The starting design is an antibody Fv set against a DUF1801 domain-containing protein from Shewanella, with both variable domains resting on a surface of helices and loops. The structures and binding outcomes described here all come from computation, and none has been measured.

Target sequence: MKAELSPEIAERIKEYPPAARDRLKFLLVRITATALALGKESVTQALKWGEPSFVVSGGTPVRFGWNPSFPDSVFLYVHCSSRIIDTLREVTPGLTTLHGNRAIELPINLPWPESDIDTFLTLALDYHQRKHLPLLGL

Starting design: VH: EVQLQQSGAELVKPGASVKLSCTASGFSFSFSFMHWVKQRPEQGLEWIGRILPSAGYIKYDPKFQGKATITADTSSNTAYLQLSSLTSEDTAVYYCARGVRLDYWGQGTTLTVSS VL: DIVLTQSQKFMSTSVGDRVSVTCKASQNIQKYLAWYQQKPGQSPKALIYSASTRASGVPDRFTGSGSGTDFTLTISNVQSEDLAEYFCQQSFSSPWTFGGGTKLEIK

Backbone model:
Amino acid sequence: MKAELSPEIAERIKEYPPAARDRLKFLLVRITATALALGKESVTQALKWGEPSFVVSGGTPVRFGWNPSFPDSVFLYVHCSSRIIDTLREVTPGLTTLHGNRAIELPINLPWPESDIDTFLTLALDYHQRKHLPLLGL
Amino acid sequence: EVQLQQSGAELVKPGASVKLSCTASGFSFSFSFMHWVKQRPEQGLEWIGRILPSAGYIKYDPKFQGKATITADTSSNTAYLQLSSLTSEDTAVYYCARGVRLDYWGQGTTLTVSS
Amino acid sequence: DIVLTQSQKFMSTSVGDRVSVTCKASQNIQKYLAWYQQKPGQSPKALIYSASTRASGVPDRFTGSGSGTDFTLTISNVQSEDLAEYFCQQSFSSPWTFGGGTKLEIK
Repeated sequence: MKAELSPEIAERIKEYPPAARDRLKFLLVRITATALALGKESVTQALKWGEPSFVVSGGTPVRFGWNPSFPDSVFLYVHCSSRIIDTLREVTPGLTTLHGNRAIELPINLPWPESDIDTFLTLALDYHQRKHLPLLGL
Repeated sequence: EVQLQQSGAELVKPGASVKLSCTASGFSFSFSFMHWVKQRPEQGLEWIGRILPSAGYIKYDPKFQGKATITADTSSNTAYLQLSSLTSEDTAVYYCARGVRLDYWGQGTTLTVSS
Repeated sequence: DIVLTQSQKFMSTSVGDRVSVTCKASQNIQKYLAWYQQKPGQSPKALIYSASTRASGVPDRFTGSGSGTDFTLTISNVQSEDLAEYFCQQSFSSPWTFGGGTKLEIK
């Protein structure tokens, strides 16, 4: 399993600033490593509403967004019914940039909290085995 | 009620191996992170690594790669720490702990490596 | 590796006093800092996580503050049972690391 953007996504993100493209590539490396560690065979890549989307078998999609109205941030999205954001809000309240029930805002030019990103990815990629557990099994 | 029950004290010779255990109850062992921490009086607390038991997804502090092997058995809700090629530097108390934020700790297992 | 420095290895105080234990990180760790209490002969017990959130069952005389690189655990109205070693710990990135500890003695 290789951490390489699909041609469709690679072409779409040419409109992103170089720093945002670097953040997406970093995220894909983390997604791929987490997928491999969870025993997943592949990561499905697509565009959803013009935004990169990543999903594995048994998971829920993770979507990546950048918007010129918020040039210093990128956003990671999950389905609003997944309880992932509310779970993170409870178990790691130090992650203060959680929006509603579906988004994490991350700085484009500062280090990301690796342990929380790995926790978020574990919840998303392992979602269907976890969805009925208190705090998604955490 | 969350509980982590660790195996008893060990006295072993240099060069041997030992396998310490941590049996969990009161939470979803398979889907929670389980951690191992080493404590020595002069060196303090050192995080060894963690495992996600359902997948065998492990991270180590690089200092412990080759020394420590973390495993888990989801059928018995037990995490294991195996230490190989023991030296006096491995004499310590070893704790298991669980979670995203180490919110529950076992009672510790004292390992003494002595010739 | 992220180094956590607790500059005071020993502190001495009296019942009813207010003490502060400090922890400095070698890089910005945002609020990914926890505090643990270890009483003699016992395993560590979580006091504070995410810099300022008290763990369940922890008295409100224990407060955590700070973000970025400089963090403080404050114990108000110190009690005799607060005799312990206090450790900070970061969970921002792997490997997770601990401060060297601060031993609090009660006169």

Numbering is sequential along each chain. Binder residues are marked VH or VL, and unmarked residues belong to the target. VH F31 lies against Q129, R130, L133 and G137, VH F33 and VH V100 meet L138, and VH K59 forms a salt bridge with D118. In the light chain, CDR-L2 covers P93, while CDR-L3 follows the stretch from P111 to S115. This design is the first incumbent, the best so far, against which a variant is judged.

Step 1 combines VL Q30→K, at a residue grazing P111 and P113, with VL F92→L, where the ring rests on P111, W112 and P113. The variant ranks far lower and yields no reliable pose. Neither replacement can be blamed individually.

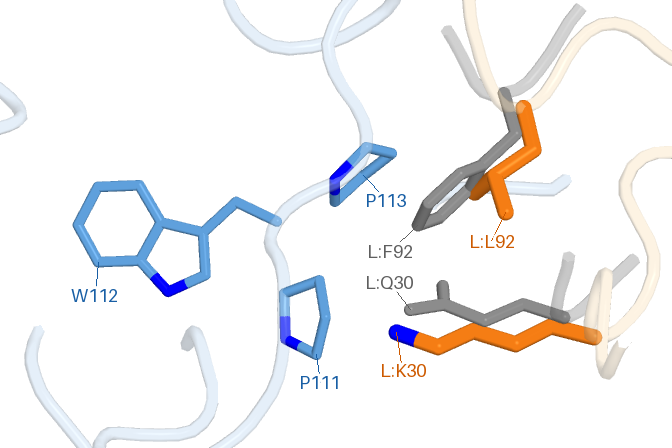
VL F92→L and VL Q30→K beside P111, W112 and P113, with old side chains gray, new ones orange and target residues blue. In every panel, a dashed line is a polar contact in that particular model; a bond that most other predictions lack is treated as absent in the text.

Step 2 exchanges aromatics: VH F31→W at the patch around R130, VH Y57→F against A37, and framework VL Y49→F against P93. Computed binding goes down. Both VH residues keep their contacts, but VL F49 leaves P93 and VL Y32 loses L95, suggesting that the cost lies in looser packing on that target loop.

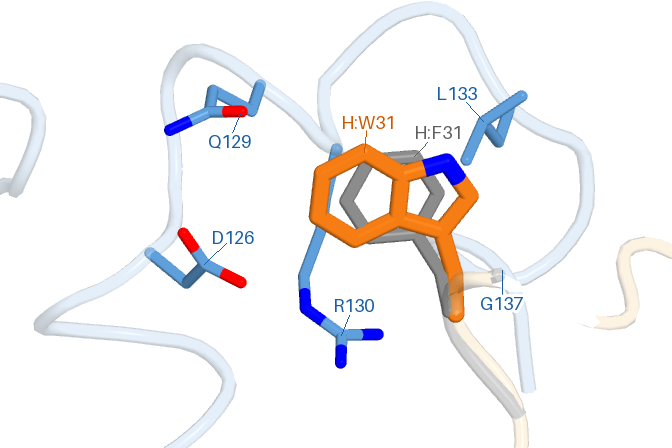
VH F31→W with Q129, R130, L133 and G137.

Step 3 pairs VH S28→T, on the fringe of L133 and G137, with VH F31→H in the same patch. The ranking is about the same, and the incumbent stays. VH T28 reaches L133, while VH H31 trades packing against Q129 for a hydrogen bond, so a polar ring appears tolerable here.

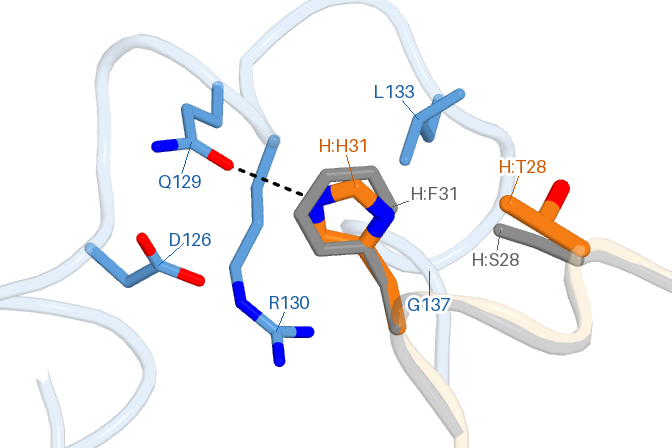
VH F31→H and VH S28→T near Q129, R130 and L133.

In step 4, VH F31→H accompanies VL K31→H, which alters a marginal contact with G94, and VL W96→Q, which replaces an indole packed against and hydrogen-bonded to S115. The set is predicted to weaken binding greatly, and no dependable pose emerges. Since VH H31 is tolerated in step 3, the light-chain replacements are the likelier cause.

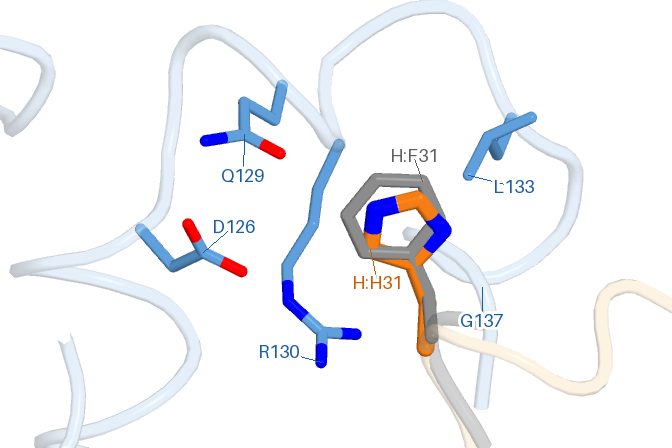
VH F31→H facing Q129, R130 and L133.

Step 5 puts valine in place of the rings beside R130 and P113, through VH F31→V and VL F92→V. Computed binding falls sharply. The complex cannot be placed with confidence, but a short, branched side chain may fail to span one or both surfaces.

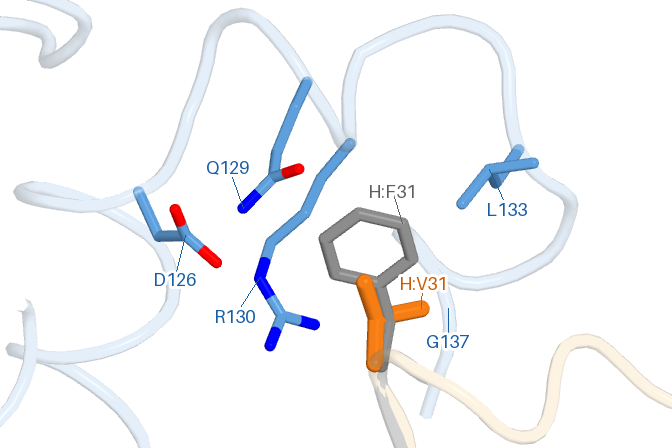
VH F31→V alongside R130, L133 and G137.

Step 6 changes both partners of L138, with VH F33→W and VH V100→A, and adds VH S54→F at the edge of D126. It ranks far below the incumbent. Without a trustworthy pose, crowding by the larger rings and a gap left by alanine remain only possibilities.

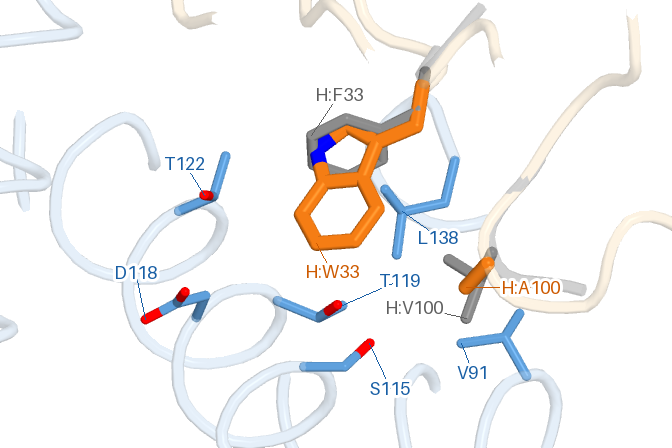
VH F33→W and VH V100→A among V91, T119, T122 and L138.

Step 7 introduces amides, VH F33→Q at the L138 contact and VH S54→N near D126. Predicted binding is much weaker. VH N54 gains a hydrogen bond to Q129, but VH Q33 only brushes T119, VH K59 loses its salt bridge, and VH R101 loses its bond to the V91 backbone. The new polar contact apparently cannot offset these losses.

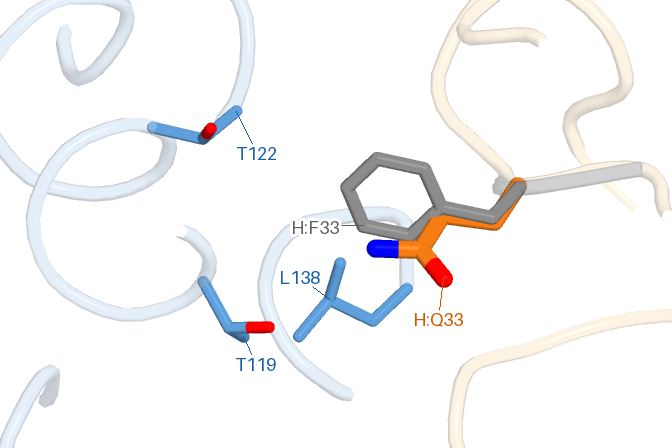
VH F33→Q with T119, T122 and L138.

Step 8 makes VH A55→W against L38, VL Q30→Y near P111 and P113, and VL S91→N, where the backbone bonds to S115. The design ranks far lower, with no credible placement. Every side chain grows, so crowding is plausible, though no contacts are available to confirm it.

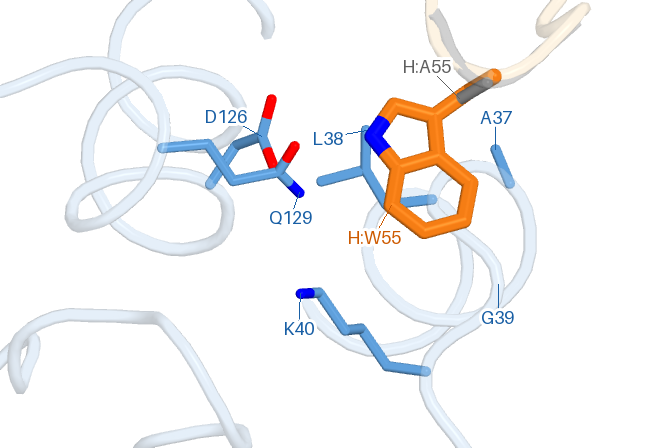
VH A55→W near A37, L38 and D126, with the variant overlaid on the earlier pose.

Step 9 joins VH S28→L and VH F31→R, both by L133, with VL Y49→V at P93. Computed binding drops steeply. VH L28 meets L133, and VH R31 gains a salt bridge with D126 and a hydrogen bond to Q129 but gives up L133 and G137. VL V49 hardly reaches P93, and VH F33 loses L138. Lost packing probably outweighs the added charge pair.

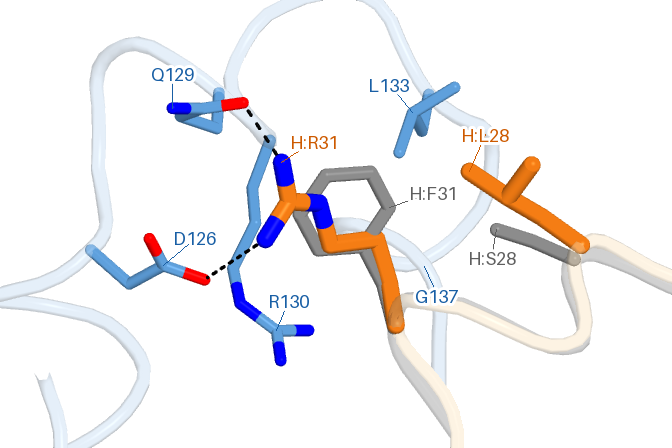
VH F31→R and VH S28→L beside D126, Q129 and L133.

Step 10 combines VH S28→P, at the margin of L133 and G137, with VL Y32→R, where tyrosine lies on L95, P113 and D116 and hydrogen-bonds to the last. The variant ranks higher and becomes the incumbent, carrying both replacements forward. VH P28 rests on L133, while VL R32 touches T92 and forms a salt bridge with D116. Either the proline's packing and rigidity or the charge pairing could account for the gain, which comes despite lost packing on G137 and L138.

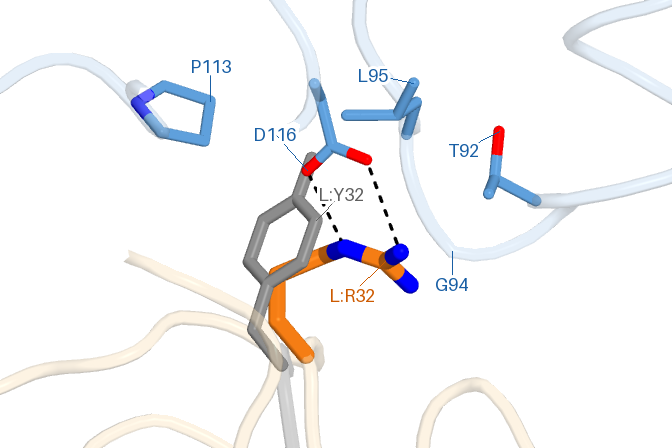
VL Y32→R with T92, L95, P113 and D116.

Step 11 makes VH V100→T, at a residue now against V91, and VL Q30→H, at the light contact with P111 and P113. The pair is predicted to weaken binding substantially. VH T100 keeps V91 and bonds to the L138 backbone, but VL H30 finds no stable partner, VL F92 loses P111 and W112, and VL T53 loses P93. A loosened light chain may explain the result.

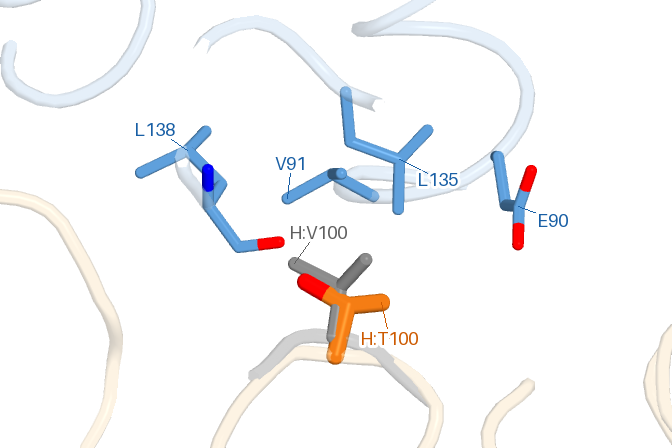
VH V100→T near V91 and L138, with the old binder overlaid on the new pose.

Step 12 brings VH F31→Y against Q129, R130 and L133, the reversion VL R32→Y at T92 and D116, and VL F92→L along P111 to P113. Computed binding goes up, and all three pass into the new incumbent. VH Y31 hydrogen-bonds to Q129 while covering R130, L133 and G137. VL Y32 returns to L95 and P113, and VL L92 keeps both prolines and a backbone bond to E114. Packing on L138 is restored as well. Tyrosine's combination of ring and hydroxyl plausibly suits the Q129 patch, although its share is not isolated. Leucine at VL 92 is acceptable in this setting, which casts suspicion on VL Q30→K in step 1.

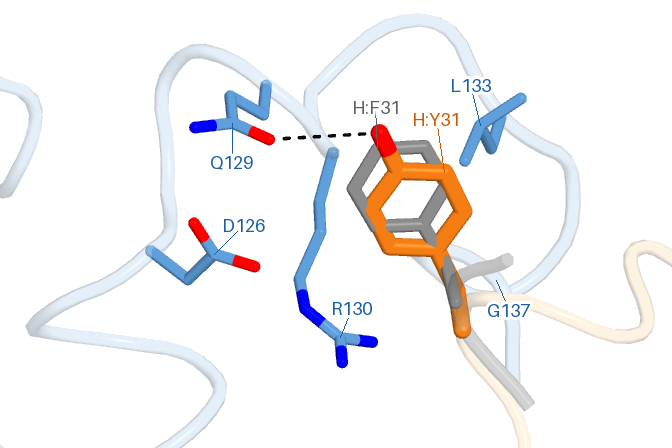
VH F31→Y against Q129, R130, L133 and G137.

Step 13 tests VH A55→Y at L38 and VH V100→N at V91, T119 and L138. Predicted binding is essentially unchanged, and neither is kept. VH Y55 retains L38 and hydrogen-bonds to D126, while VH N100 exchanges its packing for hydrogen bonds to D116 and T119. VH R101 loses a salt bridge with D116, so gains and losses may cancel.

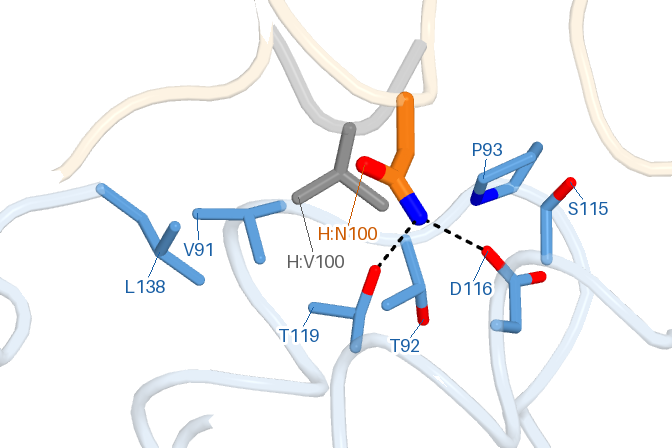
VH V100→N among V91, D116, T119 and L138.

Step 14 comprises VH R101→Q at T92 and that salt bridge, VL Y49→V at P93, and VL L92→F at P111 and P113. It ranks lower. VH Q101 bonds to T92 and the V91 backbone, and VL F92 regains W112, but VL V49 has no lasting contact. Losing the charge pair or the cover on P93 may be responsible.

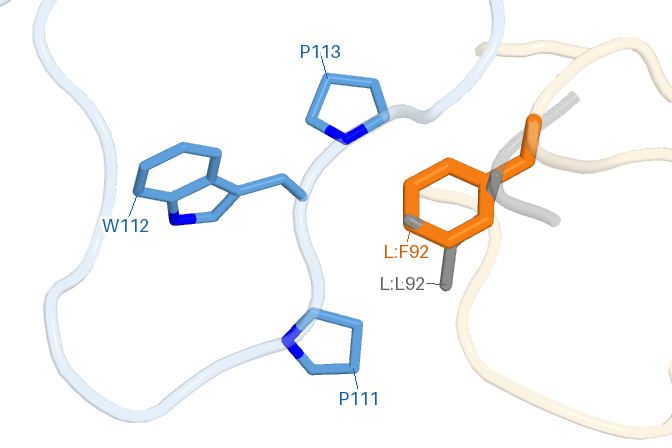
VL L92→F beside P111, W112 and P113.

Step 15 couples VH F33→L, where the ring contacts T119 and L138, with VH R50→E, at a residue just reaching D118. Computed binding goes down markedly. Neither new side chain engages the target steadily, and VH V100 loses V91 and L138. Leucine may fill the site poorly, and glutamate may be repelled by D118.

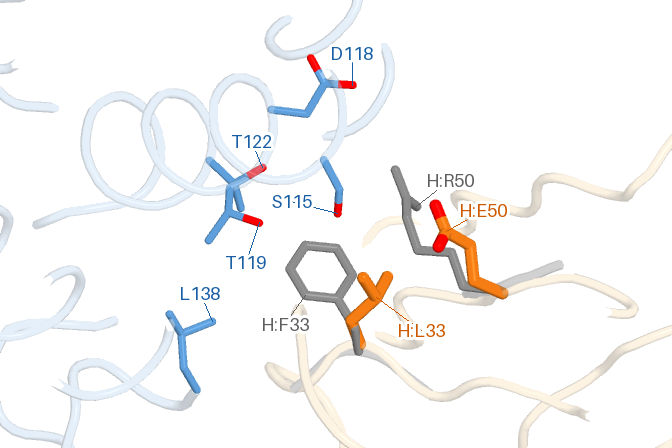
VH F33→L and VH R50→E near D118, T119 and L138.

Step 16 makes VH Y31→E at the Q129 patch, VH V100→I at V91, T119 and L138, and VL Y32→K at L95 and P113. The variant ranks far lower and has no well-defined pose. Putting charges where rings covered largely nonpolar surface is a likely but unconfirmed cause.

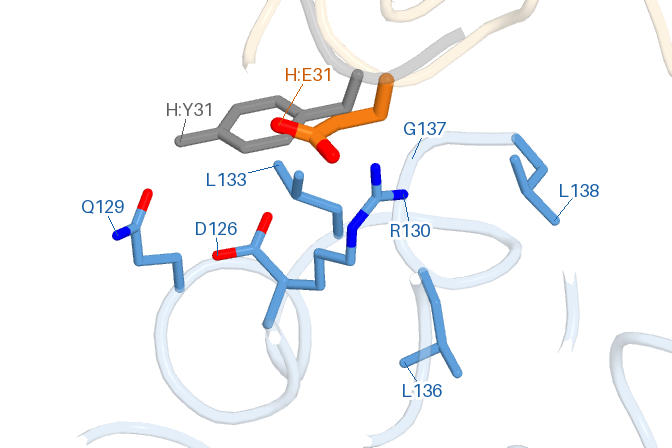
VH Y31→E near D126, Q129, R130 and L133, with the variant overlaid on the earlier pose.

The best design overall comes from step 12 and differs from the start by VH S28→P, VH F31→Y and VL F92→L. It ranks far higher than the starting design, and its interface is predicted with confidence.

Final design: VH: EVQLQQSGAELVKPGASVKLSCTASGFPFSYSFMHWVKQRPEQGLEWIGRILPSAGYIKYDPKFQGKATITADTSSNTAYLQLSSLTSEDTAVYYCARGVRLDYWGQGTTLTVSS VL: DIVLTQSQKFMSTSVGDRVSVTCKASQNIQKYLAWYQQKPGQSPKALIYSASTRASGVPDRFTGSGSGTDFTLTISNVQSEDLAEYFCQQSLSSPWTFGGGTKLEIK

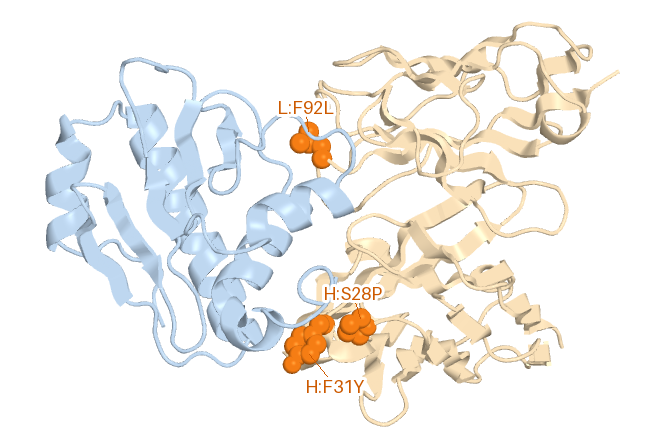
The final complex, with the target pale blue, the binder pale orange and side chains that differ from the start as orange spheres.

Because every step changes several residues, the preferences at single positions are inferences. In the heavy chain, the predictions favor a ring at VH 31 that covers R130 and L133 and can hydrogen-bond to Q129, with proline nearby at VH 28. They also favor phenylalanine at VH 33 and a compact residue such as valine at VH 100 around T119 and L138, with positive charges at VH 59 and VH 101 opposite D118 and D116. In the light chain, they favor covering the target's prolines: tyrosine at VL 49 on P93, leucine or phenylalanine at VL 92 on P111 and P113, and tyrosine at VL 32, where arginine paired with D116 is also workable. VL Q30 and VL W96 are best retained, since every variant altering them ranks far lower. The predictions disfavor short or charged side chains at VH 31, removal of the rings at VH 33 or VL 49, and new polar contacts that cost packing across several sites.